The target is a polymerase nucleotidyl transferase domain-containing protein from the TACK group.

Target sequence: MSRSYERRLLEYLRHYREMGSEVKRILKKFDPNVKVYVFGSVVRGRFTAASDIDILVVTNELSKKYEMMVEVYKEVEAPVEIHITTPEKYQSWYRKFIPSGEIVEID

Starting minibinder sequence: MQRAVEMFYKLVSGENKEAVRRAFEFLRAIIRGESKARIEEAKAAAKKEAKKVTDRGLESAIRKAKALRRKSRAAHALAQLIIVLIRSLREE

Predicted complex (target, then binder):
């Protein structure tokens, strides 16, 4: 991996809030009420150039889930990994298993 | 996109190859804006194969996708999307 490419990856990971904002902007065309969170290693501050930005997408528009995944792939260069869930599953499952200090909501 | 998927396809173990192929076909149907009926058909085929992927098989595919990062950004990005599709289809 070249130093230039590795440094660019690290810049994306350091600026994970901006990457989350880009994902939210993109997904609003599918669901204007979408909630987006960034969680995991980038929020903990423990990541390498091989890390991904874990993004949780909370939406009721599950019929568009795969189109959302595809659109993020097409428009976002940063190494994001998206997880799409509903508000119900977010509250009943994700809220229980992600430590509060390891998740940030994107405006 | 075809060259990128071929790079990933060559790396994955034989047991995962059909799941990767069908997930790519589903992805391609979405990208090309094929009819709803054709997309649902591709999804069903991809789901059937995704359900056969074991946890070990998924972990292996993830490692192979990470190895592509050093060789091709396009191949890595596509491989990562294919893995996300497979994981999501397994959960249905």
């Amino acid at each position: 991996m070249s130093r230039s490419y590795e440094r660019r990856l690290l810049e994306y990971l350091r600026h994970y809030r901006e990457m989350g904002s880009e994902v939210k902007r993109i997904l609003k065309k599918f669901d204007p009420n979408v909630k987006v969170y960034v969680f995991g290693s980038v929020v903990r501050g423990r990541f390498t150039a091989a890390s991904d930005i874990d993004i949780l997408v909370v939406t009721n528009e599950l019929s568009k889930k795969y189109e959302m995944m595809v659109e993020v792939y097409k428009e976002v260069e940063a190494p994001v990994e998206i997880h799409i869930t509903t508000p119900e599953k977010y509250q009943s499952w994700y809220r229980k298993f992600i430590p509060s200090g390891e998740i940030v909501e994107i405006d | 996109m075809q060259r990128a998927v071929e790079m990933f396809y060559k790396l994955v173990s034989g047991e995962n190859k059909e799941a990767v192929r069908r997930a790519f076909e589903f992805l391609r149907a979405i990208i090309r804006g094929e009819s709803k009926a054709r997309i649902e058909e591709a999804k069903a085929a991809a789901k059937k194969e995704a359900k056969k992927v074991t946890d070990r098989g998924l972990e292996s595919a993830i490692r192979k996708a990470k190895a592509l990062r050093r060789k091709s950004r396009a191949a890595h990005a596509l491989a990562q999307l294919i893995i996300v599709l497979i994981r999501s289809l397994r959960e249905e």

All structures and binding effects described here are computed predictions, not measurements.

Modelling F26Y suggests far poorer binding than the starting design. Phe26, in the binder's second helix, rests against target Tyr66, and with tyrosine in its place the binder cannot be positioned reliably. Only a hydroxyl has been added, so the site may lack either the room or a partner for a polar group.

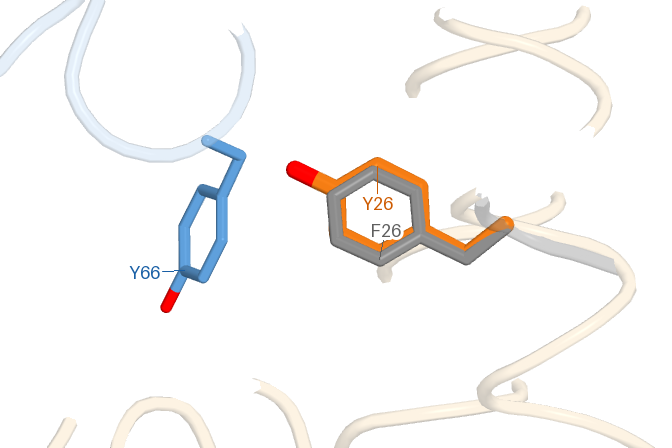
F26Y is overlaid on the earlier design's pose, with the old side chain gray, the new one orange and target Tyr66 blue. The close-ups each come from a single predicted structure, whose polar contacts are dashed; the text goes by what most predictions agree on, which may be fewer bonds.

With E92A on the binder, predicted binding goes down relative to the start. The terminal Glu92 forms a salt bridge with target Lys65 and a hydrogen bond with target Tyr66, whereas alanine only grazes the tyrosine. Losing those polar links is the likely cost.

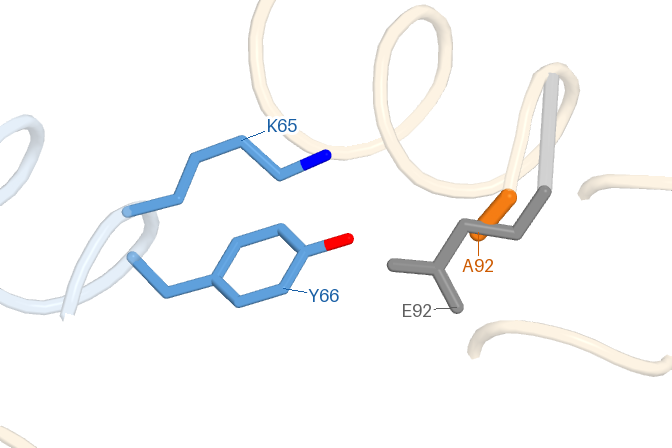
E92A is shown with target Lys65 and Tyr66.

R73T comes up as possibly neutral for predicted affinity. Arg73, in binder helix 5, lies against target Tyr5 but also near the like charge of target Arg8. Threonine keeps the Tyr5 contact without that charge, while binder Arg69 loses touch with target Leu9. Small gains and losses may cancel, and the mutation is not kept.

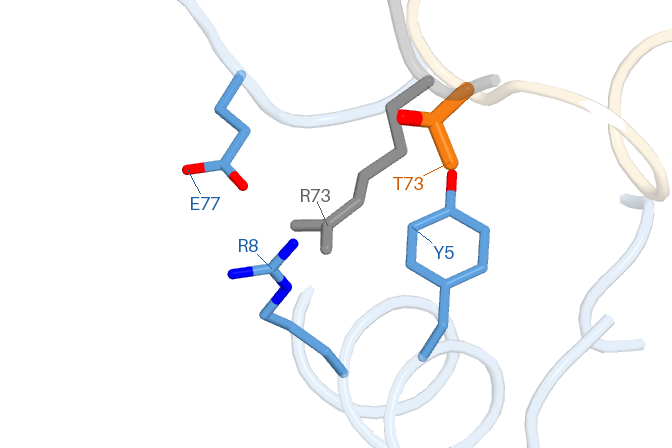
R73T is shown with target Tyr5, Arg8 and Glu77.

The calculation for F26I points to much poorer binding than the start. Where the binder's phenylalanine meets target Tyr66, isoleucine makes no lasting contact with the target. Hydrophobicity alone seems insufficient, and together with the tyrosine variant this suggests a need for the reach and shape of an unsubstituted ring.

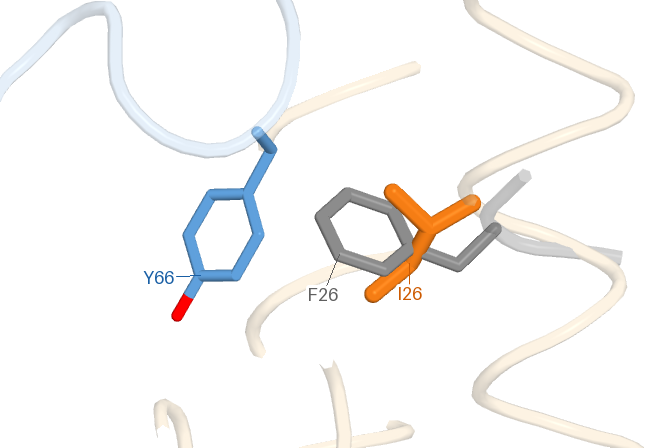
F26I is shown beside target Tyr66.

Putting F26P on the binder sends predicted binding far below that of the start. The ring that meets target Tyr66 is gone, and no dependable binding arrangement emerges. Proline also lacks the backbone amide hydrogen that a helix uses, so it may disturb helix 2 as well. Phe26 stays.

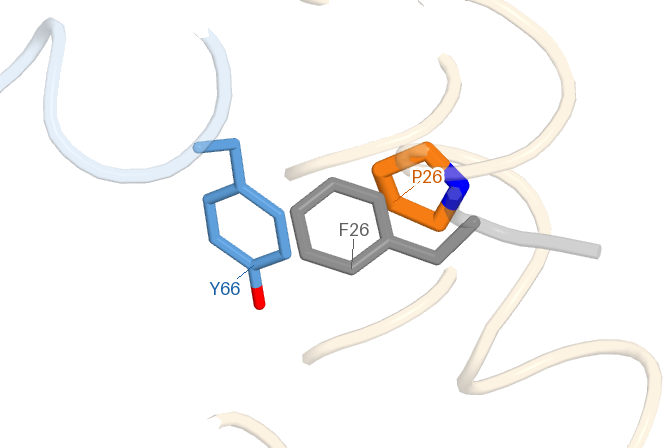
F26P is shown beside target Tyr66.

S88G registers as a possible loss of affinity, with a prediction worse than the start. Ser88, in binder helix 5, hydrogen-bonds to target Lys65 and Tyr66 and sits against the tyrosine. Glycine retains only a glancing contact with Tyr66. The missing bonds probably explain the decline, though glycine's flexibility could also loosen the helix.

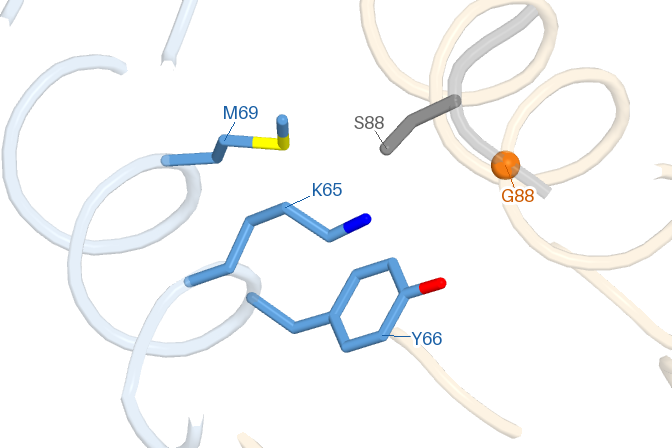
S88G is shown with target Lys65, Tyr66 and Met69.

Modelling L81R suggests much weaker binding than the start. Leu81, midway along binder helix 5, nestles against target Met69 and Tyr73, and the arginine variant has no trustworthy placement on the target. A long, charged side chain is presumably a poor match for this largely nonpolar patch. The starting sequence remains the best design so far.

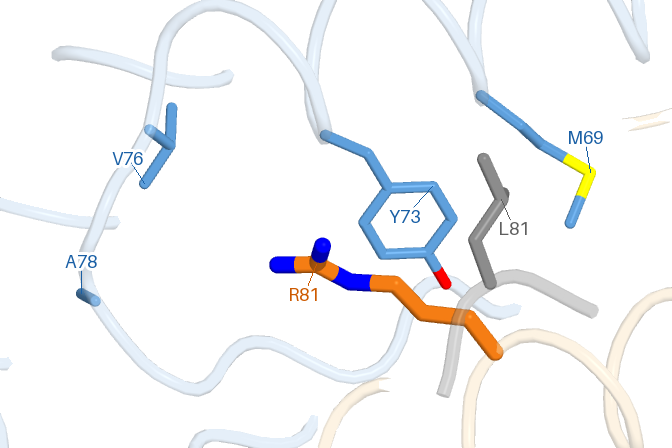
L81R is shown with target Met69, Tyr73, Val76 and Ala78.

With I62R on the binder, predicted binding goes up against the start. Ile62, in helix 4, has no consistent contact with the target, but arginine reaches target Glu81 and forms a salt bridge. The gain plausibly comes from bringing a positive charge within range of an acidic side chain. This variant becomes the best design so far.

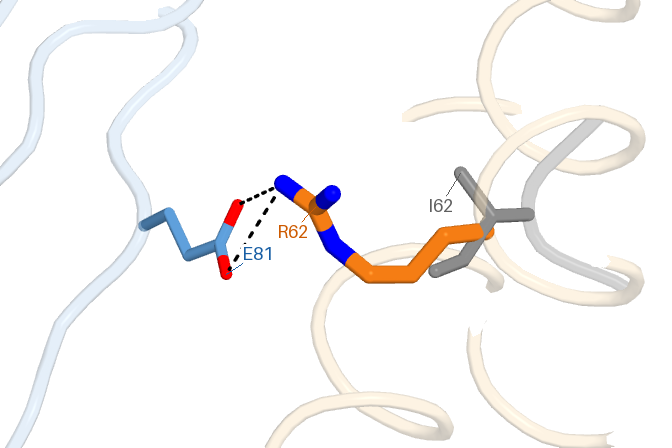
I62R is shown with target Glu81.

L85V, added to that design, comes up as a possible affinity gain, with a better prediction again. Both leucine and valine at this position in binder helix 5 lie against target Tyr66, so the contacts do not explain the difference. The smaller side chain may simply fit more comfortably. Val85 is carried forward with Arg62.

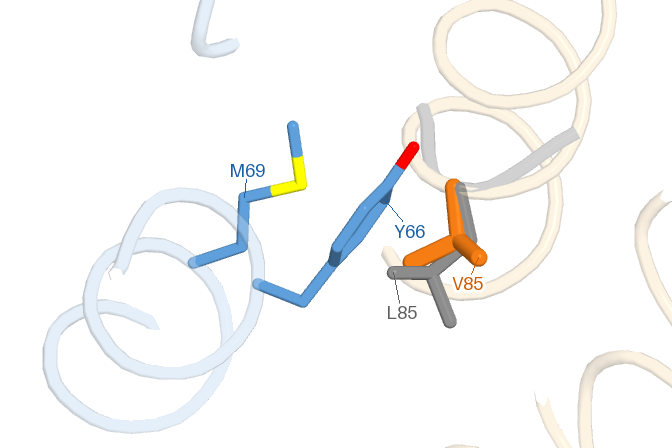
L85V is shown with target Tyr66 and Met69.

The calculation for A77R points to far better binding than the best design so far. Ala77, in binder helix 5, touches only target Tyr73. Arginine keeps that contact, extends to target Glu77 and hydrogen-bonds to the backbone of target Tyr73 and Val76. Here a target helix gives way to a loop, the kind of place where free carbonyls can accept bonds from a guanidinium group.

The surrounding interface shifts too. Binder Ile31 picks up target Lys74, and binder Lys66 bonds to the backbone of target Ala50. Binder Arg69 gains a contact with target Glu6 while giving up its bonds to the backbone of target Ala49, Ala50 and Ser51. The benefit may therefore reflect both the new local bonds and this rearrangement. Arg77 is kept alongside Arg62 and Val85.

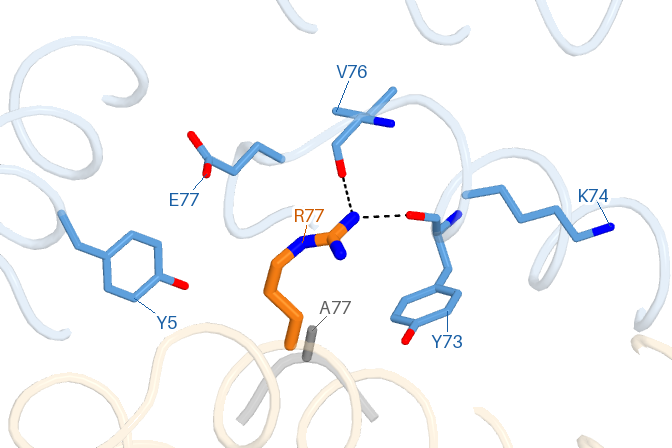
A77R is shown with target Tyr5, Tyr73, Lys74, Val76 and Glu77.

K66R on the binder leaves predicted binding level with the best design so far. From helix 4, either side chain bonds to the backbone of target Ala50 and pairs with target Asp52, so the two bases appear interchangeable. Binder Arg62, which by now also reaches Asp52, loses that salt bridge in the variant. Lys66 is retained.

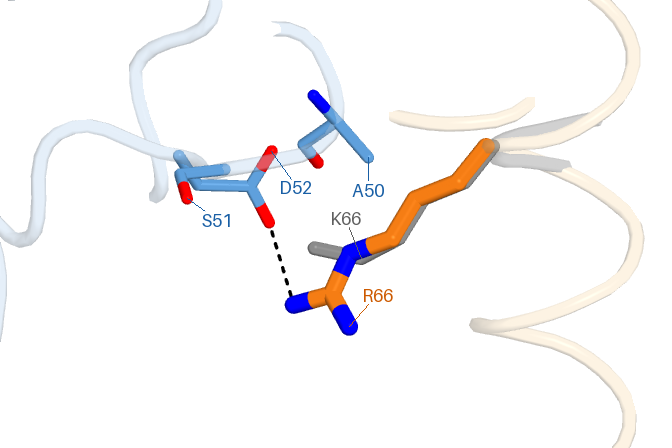
K66R is shown with target Ala50, Ser51 and Asp52.

K43F registers as possibly making no difference to computed affinity. Lys43, in binder helix 3, leans on target Tyr66, and phenylalanine does the same. Elsewhere, hydrogen bonds disappear between binder Lys66 and the target Ala50 backbone, and between the binder Leu89 backbone and target Tyr66. An aromatic ring seems to offer no net advantage here, and it is not adopted.

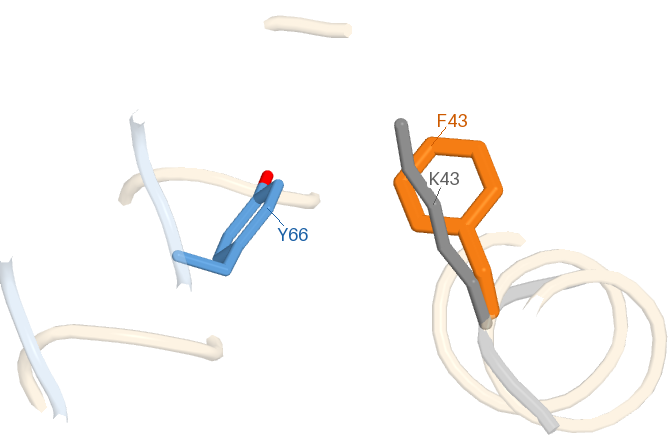
K43F is shown beside target Tyr66.

Modelling I30E suggests far poorer binding than the best design so far. Ile30, in binder helix 2, covers target Tyr66 and Val70, and with glutamate the complex no longer takes on a convincing arrangement. Burying a carboxylate against those side chains would strip it of water without offering a countercharge, which is a likely reason for the drop.

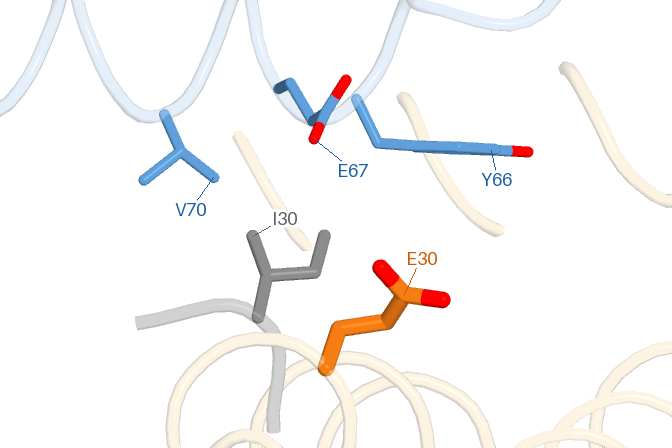
I30E is shown with target Tyr66, Glu67 and Val70.

With R87K on the binder, predicted binding is about flat against the best design so far. Arg87 reaches from helix 5 to a target strand, where it lies along Glu81 and His83, forms a salt bridge with Glu81 and bonds to the backbone of Ile82. Lysine preserves only the salt bridge, and binder Lys66 loses its bond to target Ala50. The charge pair may be what matters most at this position. Arg87 stays.

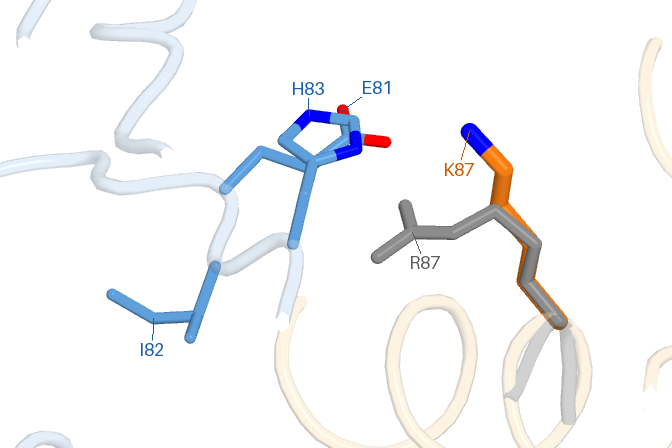
R87K is shown with target Glu81, Ile82 and His83.

R73P raises the possibility of a large loss in predicted affinity. In the best design so far, binder Arg73 contacts target Tyr5 and forms a salt bridge with target Glu77, though it remains near target Arg8. Proline keeps only the Tyr5 contact. Binder Arg62, Lys66 and Arg69 also lose their respective links to target Asp52, Ala50 and Glu6, while Arg69 regains a bond to the target Ala49 backbone.

Since threonine is tolerated here, albeit in the starting design, losing arginine may not be the whole explanation. Proline could be reshaping the beginning of helix 5 and displacing the neighbouring helix 4.

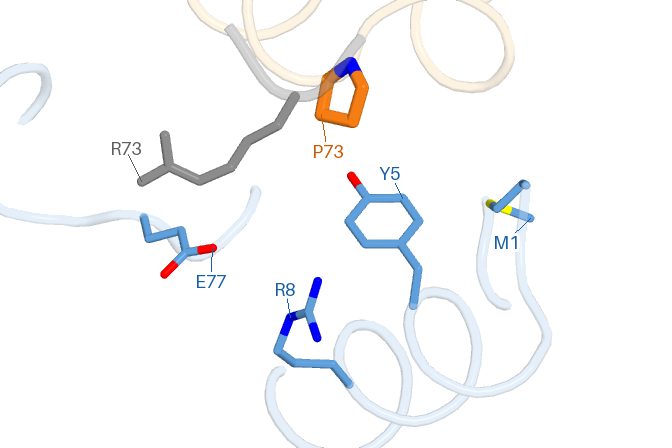
R73P is shown with target Met1, Tyr5, Arg8 and Glu77.

The calculation for S72I points to much poorer binding than the best design so far. Ser72 sits in the loop between binder helices 4 and 5 and has no persistent contact with the target, yet the isoleucine variant cannot be placed with any certainty. Direct contacts do not account for this. A bulky, branched residue may be incompatible with the turn that aligns the two helices.

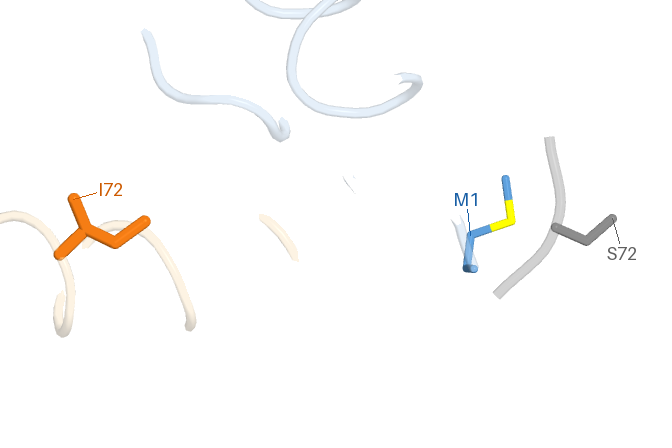
S72I is overlaid on the earlier design's pose, with target Met1 drawn.

R62A comes up as possibly neutral for predicted affinity. Alanine gives up binder Arg62's salt bridges to target Asp52 and Glu81 and makes no stable contact of its own, and binder Lys66 loses its bond to target Ala50. This is surprising after the gain from I62R. Perhaps removing isoleucine supplies part of that gain, or the bridges matter less once Val85 and Arg77 are present. With no improvement predicted, Arg62 is retained.

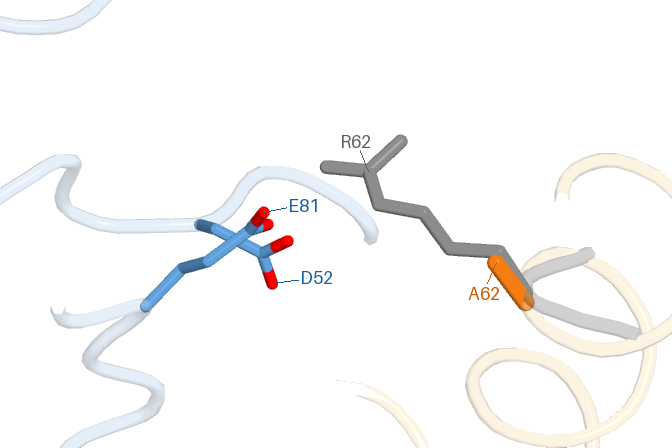
R62A is shown with target Asp52 and Glu81.

The best design overall carries I62R, L85V and A77R. It is predicted to bind far better than the start, and its interface is modelled with confidence.

Final sequence: MQRAVEMFYKLVSGENKEAVRRAFEFLRAIIRGESKARIEEAKAAAKKEAKKVTDRGLESARRKAKALRRKSRAAHRLAQLIIVVIRSLREE

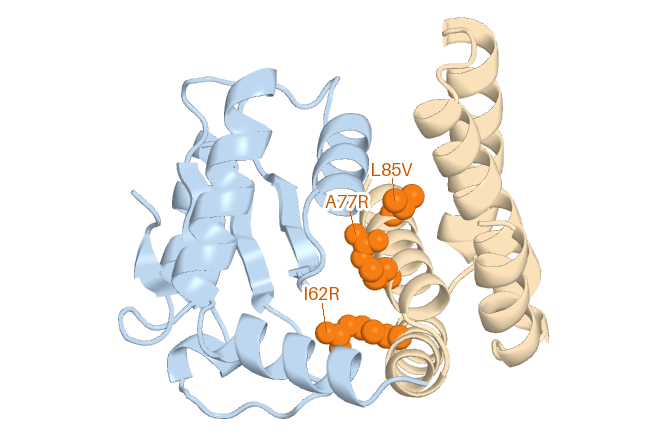
The final complex is shown with the target pale blue, the binder pale orange and the side chains that differ from the start as orange spheres.

For this target, the predictions favor a closely fitted nonpolar face over the helix bearing Tyr66, Met69, Val70 and Tyr73. On the binder, that means phenylalanine at 26, hydrophobic side chains such as Ile30 and Leu81, and valine in preference to leucine at 85. Beside that face, binder Ser88 and Glu92 supply polar links to target Lys65 and Tyr66 that appear worth preserving.

The largest predicted gain comes from arginine at binder position 77, where it can reach the target backbone at Tyr73 and Val76. Basic residues at binder positions 62, 66 and 87 complement target Asp52 and Glu81 with more latitude, since either lysine or arginine serves at 66 and 87, and alanine does about as well at 62 in the final design. The predictions argue against charge at binder positions 30 and 81, tyrosine, isoleucine or proline at 26, and mutations likely to strain the junction of helices 4 and 5, such as isoleucine at 72 or proline at 73.